# Designing an antibody Fv against a DUF503 domain-containing protein

The target is a DUF503 domain-containing protein from an Acidobacteriota bacterium.

Target sequence: MRSRVVTFSFRTDVSGERQDQILNEIAGWKQIEGASHLNRDAKLGLLQRLCYAYVSHDADTDDVVRRLNEFPEIETASEPPRRHL

Starting Fv (H: heavy, L: light, each numbered sequentially; unprefixed residues are the target's): VH: DVQLQESGPSLVKPSQTLSLTCSVTGDSITNEGWSWIRKFPGNRLEYMGYVEDEEDIFYNPSLKSRISITRDTSKNQYYLDLNSVTTEDTATYYCANDDLDYWGQGTLVTVSA VL: DIVLTQSPATLSVTPGNSVSLSCRASQSVFPYFHWYQQKSHESPRLLIKYIKFRASGIPSRFRGRGRGTRFRLSINSVETEDFGMYFCQQSMILPYTFGGGTKLEIK

Predicted structure:
């Protein structure tokens, strides 16, 4: 079973305006159904910069992670942890 | 584009095997995994399991090996078999893709003597 | 299994008013959390995937939020077509589980 979501975070020196521009760009990818901050109003800076993207059914999640990590503004991108029974 | 349709008996006697078919149109069933879900009277939904291929199958432990989910790629169909049914297995049964994005219309199966 | 607890069980509202439905998970499911609508004699319909992403064709009056264990679905200016059952669902851990539902009904 494959994951259809990726998480990523922006570096601390990336402005909110630039973060929004990149999210708008990512949301336009064929592989992406949507992309957004998790909680823009979080008190902790790490949580405030945390984002996630919903990957299209036919897309390769690993390819999306690779493309996200190509942005110099993105600190890390990965599949979120998932527990199995 | 993708459509799912459940078919099978609407009445099954206790101790028998409940067998349902999901017919998929608009795409090949080899392109993703496929799930069965049921809804009991009283609006409780239960995820039963999925099949992607013979090496990637999941069955809800609550069904205690009574369940089998299989597919026939030549017919573009997948199947639910639930053994040794009781009246507690009375439910509306749905097929869906593995992400639960697309659902069939559902088929009510009543288990009664 | 992850238990999803929905509240309230029933919510009566006059069309035009706004409502909020709650779902609590017994452990963190971020971001594997989804909302479905089911009207009488219909199959479940995906409303919101991965906490806040509306499915195709879902009006903007439906909004999802939450993280970790606590999630909400908001419906601004409820319309008559919105009445029915609402279920939350998690896909972090197999078996997937659903909440017990909230019935949205006309006041």
């Amino acid at each position: 079973m494959r994951s259809r979501v990726v998480t990523f975070s922006f570096r601390t020196d990336v402005s909110g305006e630039r973060q929004d521009q990149i999210l708008n760009e990512i949301a336009g990818w064929k592989q992406i159904e949507g992309a957004s901050h998790l909680n823009r109003d979080a008190k902790l800076g790490l949580l405030q910069r945390l984002c996630y993207a919903y990957v299209s059914h036919d897309a390769d999640t690993d390819d999306v992670v690779r493309r996200l990590n190509e942005f110099p503004e993105i600190e890390t991108a990965s599949e979120p942890p998932r527990r199995h029974l | 584009d993708v459509q799912l349709q459940e078919s099978g008996p609407s009445l099954v006697k206790p101790s028998q095997t409940l067998s349902l078919t999901c017919s998929v149109t608009g795409d090949s069933i080899t392109n993703e995994g496929w799930s069965w879900i049921r809804k009991f009277p009283g609006n409780r939904l239960e995820y039963m399991g999925y099949v992607e291929d013979e090496e990637d199958i999941f069955y809800n432990p609550s069904l205690k090996s009574r369940i089998s989910i299989t597919r026939d790629t030549s017919k573009n169909q997948y199947y639910l078999d639930l053994n040794s049914v009781t009246t507690e297995d009375t439910a509306t049964y749905y097929c869906a893709n593995d992400d639960l994005d697309y659902w069939g219309q559902g088929t009510l199966v009543t288990v009664s003597a | 299994d992850i238990v999803l607890t929905q509240s309230p069980a029933t919510l009566s509202v006059t069309p035009g008013n706004s409502v909020s439905l709650s779902c609590r998970a017994s452990q963190s499911v971020f971001p594997y959390f989804h909302w479905y609508q089911q009207k009488s004699h219909e199959s479940p319909r995906l409303l919101i995937k991965y906490i806040k992403f509306r499915a195709s064709g879902i009006p903007s009056r439906f909004r999802g939020r939450g993280r970790g264990t606590r999630f909400r679905l908001s419906i601004n200016s409820v319309e008559t077509e919105d009445f029915g059952m609402y279920f939350c669902q998690q896909s972090m851990i197999l078996p997937y589980t659903f909440g017990g539902g909230t019935k949205l009904e006309i006041k």

Every structure and outcome here comes from computation, not measurement.

## L:F30A

Consider L:F30A, which removes a CDR-L1 ring lying against T7 and L38. Does it raise, lower, or preserve predicted binding?

Result: It raises it greatly, and this design becomes the running best. Alanine only grazes L38, while L:P31 shifts onto L38 and Y52. The bulky ring may have kept the loop from settling there.

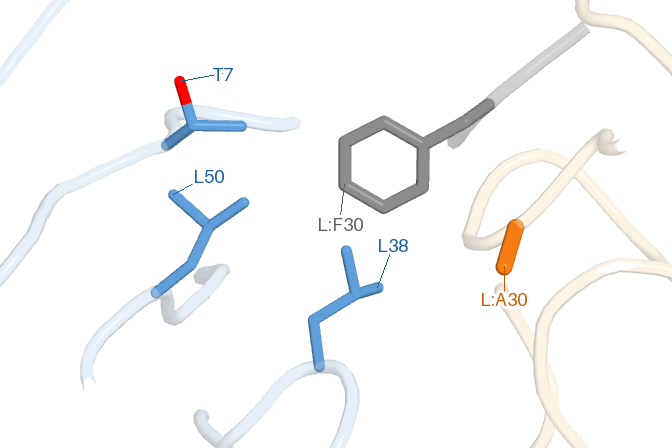
L:F30A near T7, L38 and L50, with the old side chain gray, the new one orange and target residues blue. Here and below, any dashes link polar atoms that lie close in one sampled model; the text goes by what most predictions agree on, which may be fewer bonds.

## H:Y102W and L:M92D

H:Y102 in CDR-H3 brushes H57, and L:M92 in CDR-L3 brushes R83. Do H:Y102W and L:M92D make the modelled association less stable?

Result: No, it becomes more stable, and both mutations are kept. The broader tryptophan rests against H57, and the aspartate forms a salt bridge with R83. Either could explain the gain.

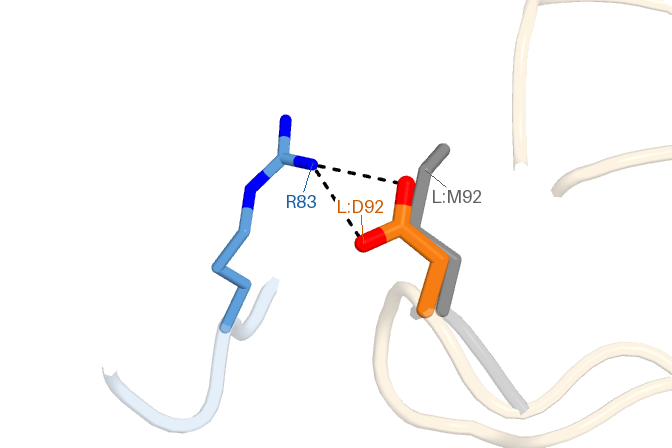
L:M92D beside R83.

## L:Y32D

L:Y32 in CDR-L1 contacts V5 and P80. What happens to predicted binding if we go with L:Y32D?

Result: It is roughly unchanged, so the running best stays. The aspartate hydrogen-bonds to S3, and other hydrogen bonds reach R83, perhaps offsetting the lost ring and lost salt bridges to R4 and R83.

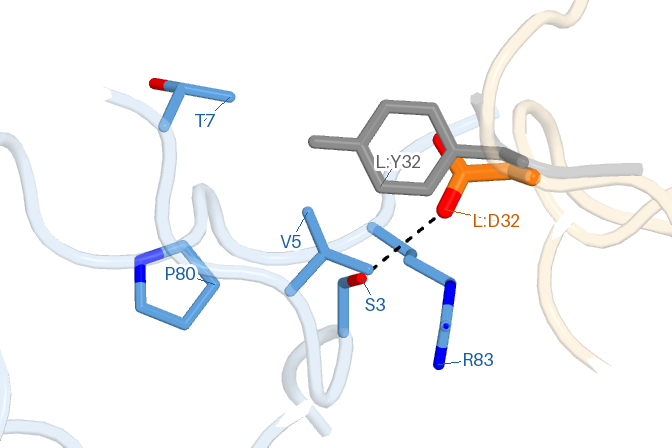
L:Y32D among S3, V5, T7, P80 and R83.

## L:I51V

L:I51 in CDR-L2 only skims Y52. What does L:I51V do to predicted affinity?

Result: Nothing meaningful, and isoleucine stays. Valine skims Y52 too, so the missing carbon probably contributed little.

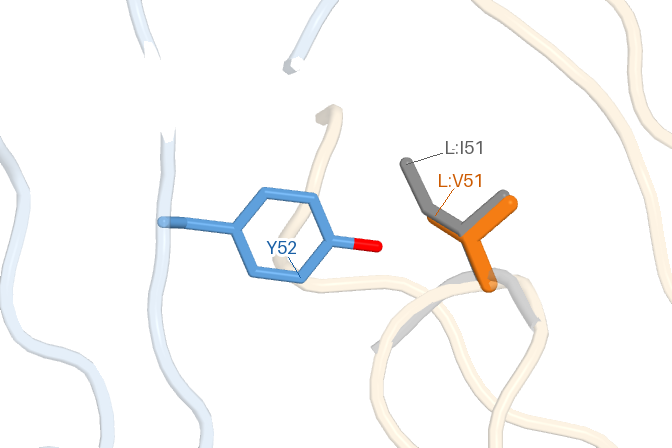
L:I51V beside Y52.

## H:Y50R and L:A30E

H:Y50 in CDR-H2 lies against R82 and hydrogen-bonds to it, while L:A30 grazes L38. Do H:Y50R and L:A30E raise, lower, or preserve predicted binding?

Result: They lower it sharply and are dropped. The arginine puts a positive charge near R82, and the glutamate presses against nonpolar L38. Both pairings look unfavorable.

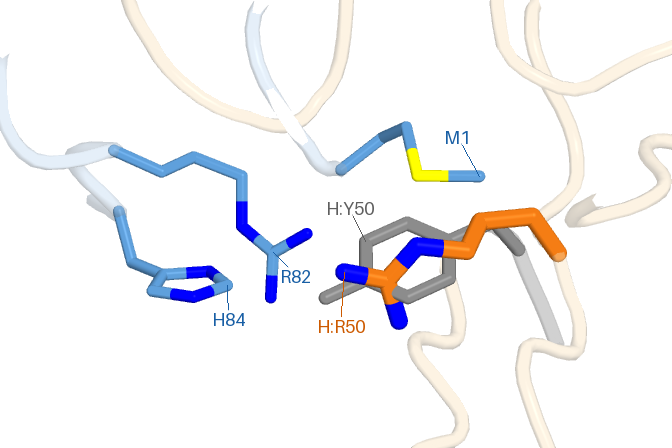
H:Y50R near M1, R82 and H84.

## L:P31I

L:P31 sits against L38 and Y52. Does L:P31I make the modelled association less stable?

Result: Yes, much less, so proline stays. Isoleucine keeps both contacts and adds V5, but L:Y32 loses V5 and L:L94 loses its backbone hydrogen bond to R83. Proline's rigid ring may hold the loop in a useful shape.

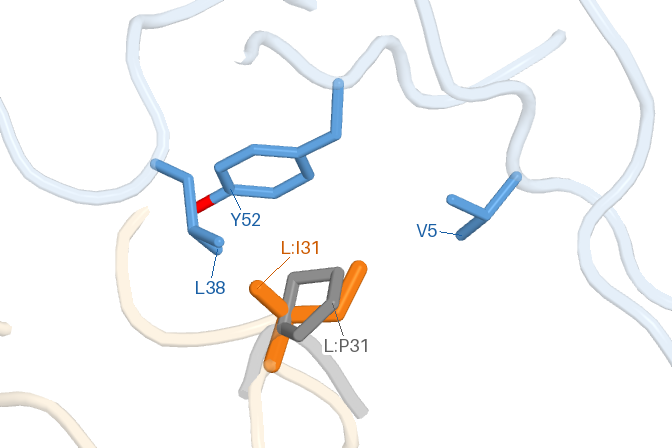
L:P31I among V5, L38 and Y52.

## H:F58I, H:D99E and H:W102L

H:F58 in CDR-H2 touches H84. In CDR-H3, H:D99 forms a salt bridge with R4 and H:W102 rests on H57. What happens to predicted binding with H:F58I, H:D99E and H:W102L?

Result: It weakens, and none is kept. Isoleucine meets L85 instead, and leucine finds no lasting partner. Glutamate holds R4 and hydrogen-bonds to H57, but H:D101 loses its bridge to R4. Removing rings from both histidines may be the cost.

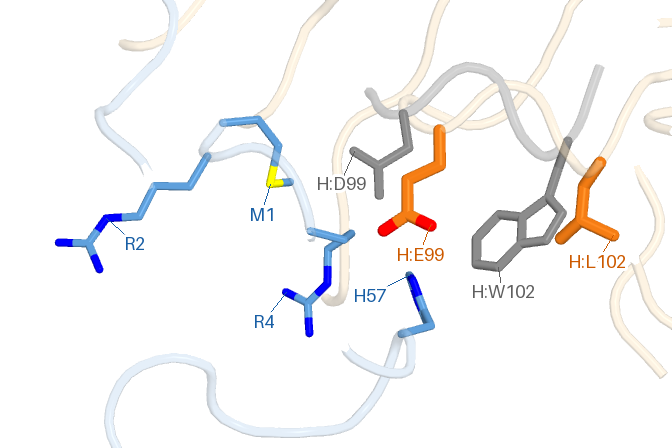
H:D99E and H:W102L near M1, R2, R4 and H57.

## H:I57T, H:F58W and L:L94Y

H:I57 has no lasting target contact, and H:F58 touches H84. L:L94 in CDR-L3 lies against R82 and H84, pairing its backbone with those of R83 and L85. What do H:I57T, H:F58W and L:L94Y do to predicted affinity?

Result: They raise it, and all join the running best. Threonine stays clear of the target, the new rings preserve the old contacts, and H:Y50 gains a hydrogen bond to H84. Larger aromatics may enclose H84 better, though no single mutation can be credited.

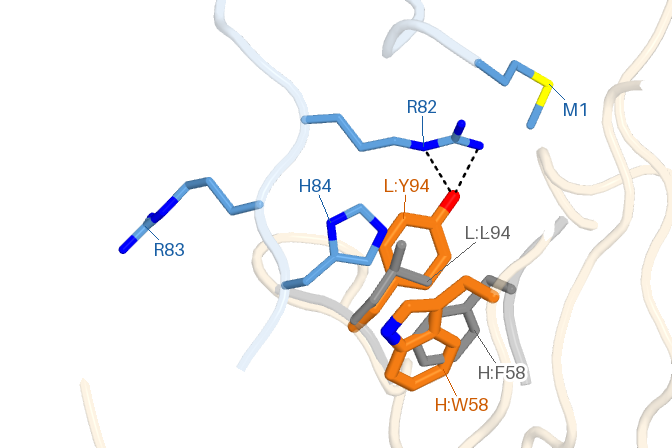
L:L94Y and H:F58W near M1, R82, R83 and H84.

## L:F53Y and L:D92S

L:F53 in CDR-L2 covers G34, A35, Y52 and Y54 on the target's strands, and L:D92 pairs with R83. Do L:F53Y and L:D92S raise, lower, or preserve predicted binding?

Result: They lower it greatly and are discarded. Tyrosine gains a hydrogen bond to S36 but leaves A35, while neutral serine gives up the salt bridge. Heavy-chain contacts with R82 also disappear, so several losses may add up.

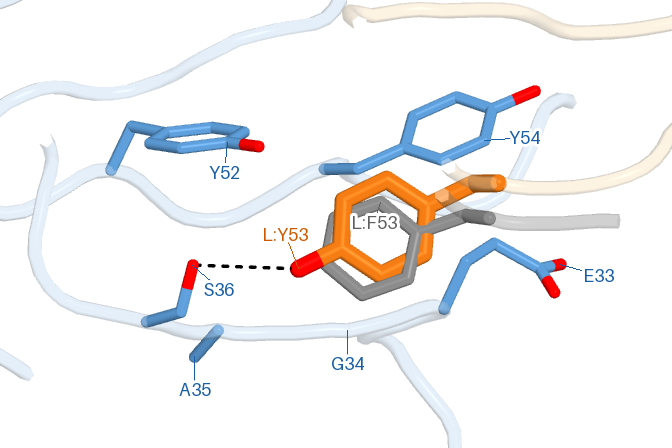
L:F53Y near E33, G34, A35, S36, Y52 and Y54.

## L:I51N and L:Y94D

L:I51 skims Y52, while L:Y94 contacts R82 and H84 and pairs its backbone with R83 and L85. Do L:I51N and L:Y94D make the modelled association less stable?

Result: Yes, far less, and neither is kept. Asparagine still skims Y52. Aspartate hydrogen-bonds to H84 but loses R82 and the backbone pairing, suggesting that charge cannot replace a large side chain here.

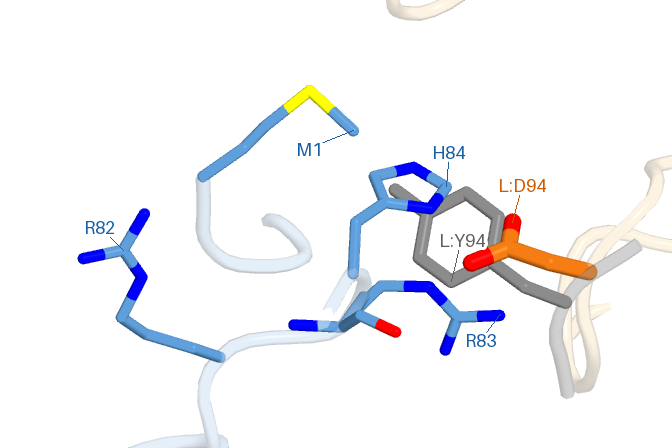
L:Y94D near M1, R82, R83 and H84.

## H:W102Q

H:W102 rests against H57. What happens to predicted binding if we go with H:W102Q?

Result: It gets weaker, so tryptophan stays. Glutamine makes no lasting contact, like leucine before it. With nothing else shifting, the broad ring against H57 appears to matter.

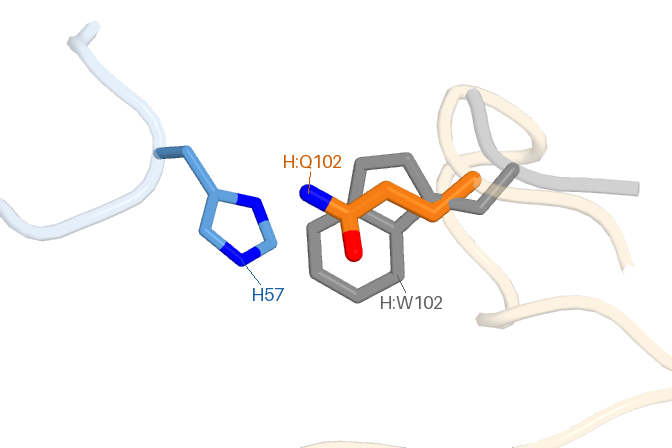
H:W102Q beside H57.

## L:Y50H, L:I51F and L:F53Y

In CDR-L2, L:Y50 contacts R4, V5 and Y54 and hydrogen-bonds with R4 and Y52. L:I51 skims Y52, and L:F53 covers G34, A35, Y52 and Y54. What do L:Y50H, L:I51F and L:F53Y do to predicted affinity?

Result: They lower it steeply, and all are dropped. Histidine loses R4 and Y52 while reaching M1's backbone, phenylalanine only skims Y52, and tyrosine leaves A35 and Y54. The loop probably fits the strands less closely.

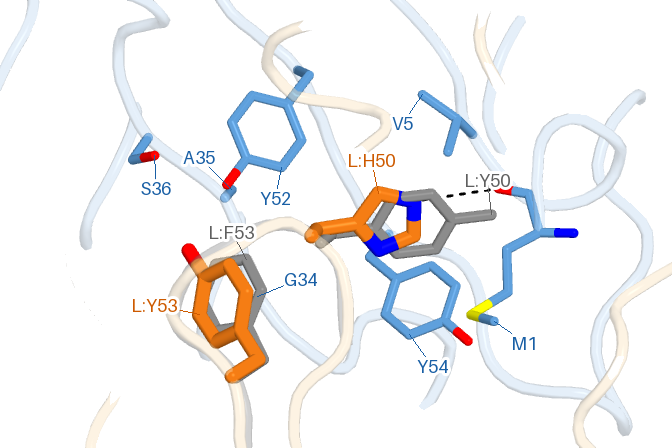
L:Y50H and L:F53Y near M1, V5, G34, A35, S36, Y52 and Y54.

## H:W58S

Consider H:W58S, which removes the ring touching H84. Does it raise, lower, or preserve predicted binding?

Result: It lowers it, so tryptophan remains. Serine hydrogen-bonds to L85's backbone but leaves H84, and H:Y50 loses R82. A small polar group seems a poor substitute for aromatic packing here.

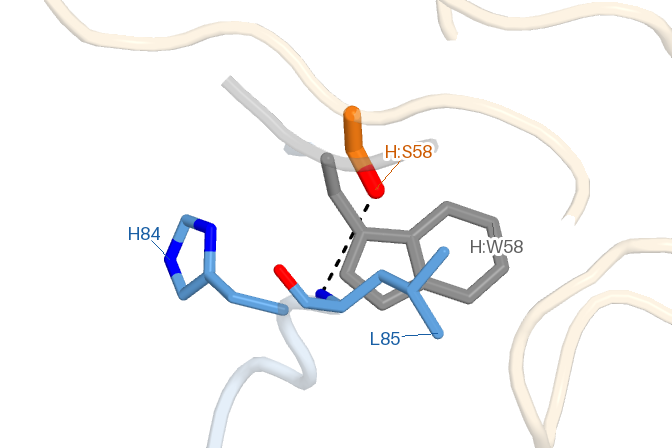
H:W58S near H84 and L85.

## L:I51A and L:I93N

L:I51 skims Y52, and L:I93 in CDR-L3 nestles against R83, H84 and L85. Do L:I51A and L:I93N make the modelled association less stable?

Result: Yes, considerably, and both are discarded. Alanine still skims Y52, while asparagine trades its packing for a hydrogen bond to R83. H:W58 and H:Y50 also lose contacts, so isoleucine may help position the target's tail.

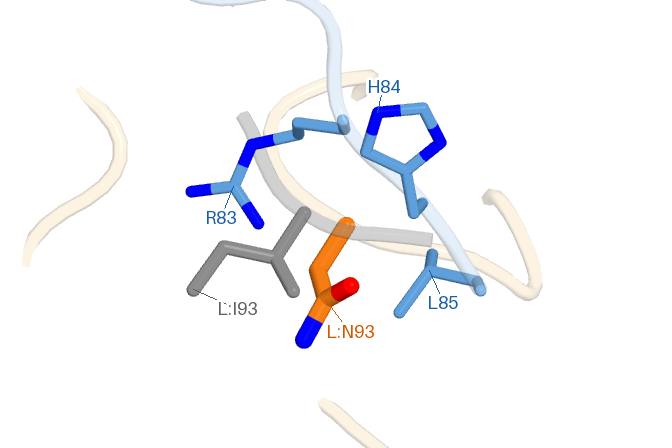
L:I93N near R83, H84 and L85.

## H:E52S

H:E52 in CDR-H2 touches M1, hydrogen-bonds to its backbone and forms a salt bridge with R82. What happens to predicted binding with H:E52S?

Result: It improves, giving a new running best. Serine still touches M1, H:Y50 joins it there, and H:D53 takes over the hydrogen bond. Several R82 contacts vanish, so the gain is not readily explained, though the smaller residue may accommodate M1 better.

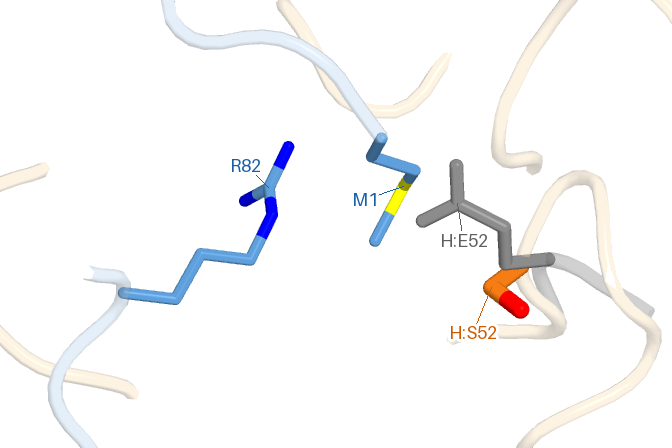
H:E52S near M1 and R82.

## H:D98S, H:D99G and L:I51K

In CDR-H3, H:D98 touches M1 and pairs with R82, and H:D99 pairs with R4. L:I51 skims Y52. What do H:D98S, H:D99G and L:I51K do to predicted affinity?

Result: They lower it drastically, and none is kept. The complex cannot be modelled reliably, so its contacts are unknown. Removing acids and adding a lysine plausibly suits this arginine-rich surface poorly.

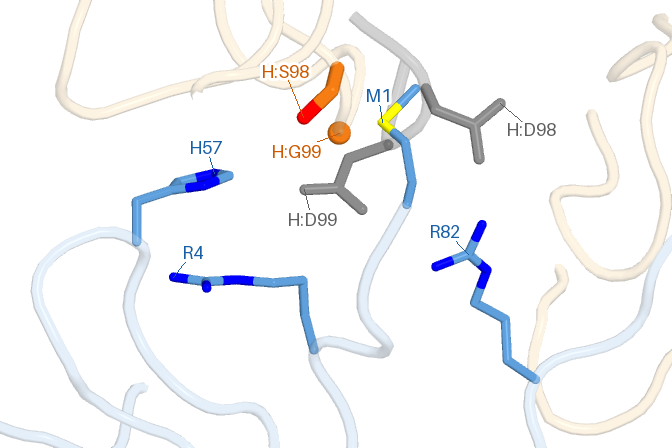
H:D98S and H:D99G with M1, R4, H57 and R82.

## L:F53M

Consider L:F53M, which replaces the ring covering G34, A35, Y52 and Y54. Does it raise, lower, or preserve predicted binding?

Result: It lowers it greatly, so phenylalanine stays. Methionine keeps G34 and Y54 but loses A35 and Y52. This patch seems to suit a flat, nonpolar ring, consistent with tyrosine also losing A35.

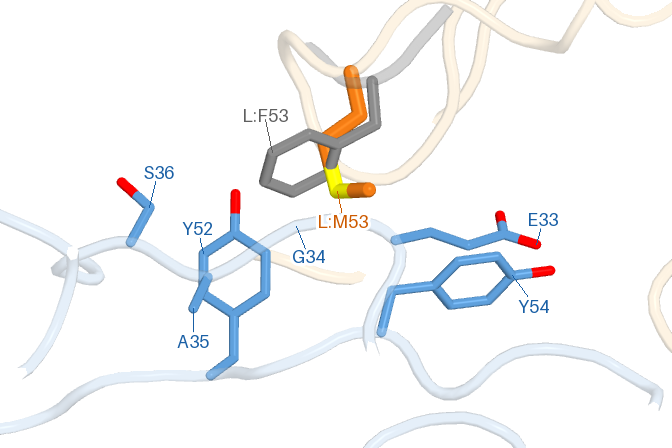
L:F53M near E33, G34, A35, S36, Y52 and Y54.

## What this target wants

The best design carries H:E52S, H:I57T, H:F58W, H:Y102W, L:F30A, L:M92D and L:L94Y, and is predicted to bind far better than the starting Fv.

Final sequence: VH: DVQLQESGPSLVKPSQTLSLTCSVTGDSITNEGWSWIRKFPGNRLEYMGYVSDEEDTWYNPSLKSRISITRDTSKNQYYLDLNSVTTEDTATYYCANDDLDWWGQGTLVTVSA VL: DIVLTQSPATLSVTPGNSVSLSCRASQSVAPYFHWYQQKSHESPRLLIKYIKFRASGIPSRFRGRGRGTRFRLSINSVETEDFGMYFCQQSDIYPYTFGGGTKLEIK

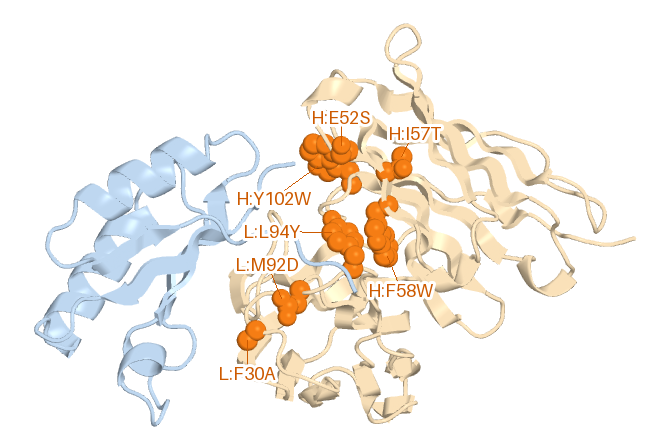
The final complex, with the target pale blue, the binder pale orange and mutated side chains as orange spheres.

On the target's strands and nearby L38, the predictions favor phenylalanine at L:53, proline at L:31 and a small residue at L:30. Tyrosine at L:50 also looks useful, though it was never changed alone.

Along the tail from R82 to L85, they favor nonpolar or aromatic bulk at L:I93, L:Y94 and H:W58. Tryptophan at H:102 suits H57, and serine at H:52 suits the space beside M1.

The best model pairs acids with arginines: H:D99 and H:D101 with R4, H:D98 with R82, and L:D92 with R83. Not every salt bridge is needed, as H:E52S shows. L:Y32D and L:I51V are tolerated, although other L:51 replacements appeared only in losing combinations.

The predictions argue against positive charge near R82, stripping the CDR-H3 acids, and swapping the large side chains at H:58, H:102, L:93 or L:94 for smaller polar ones.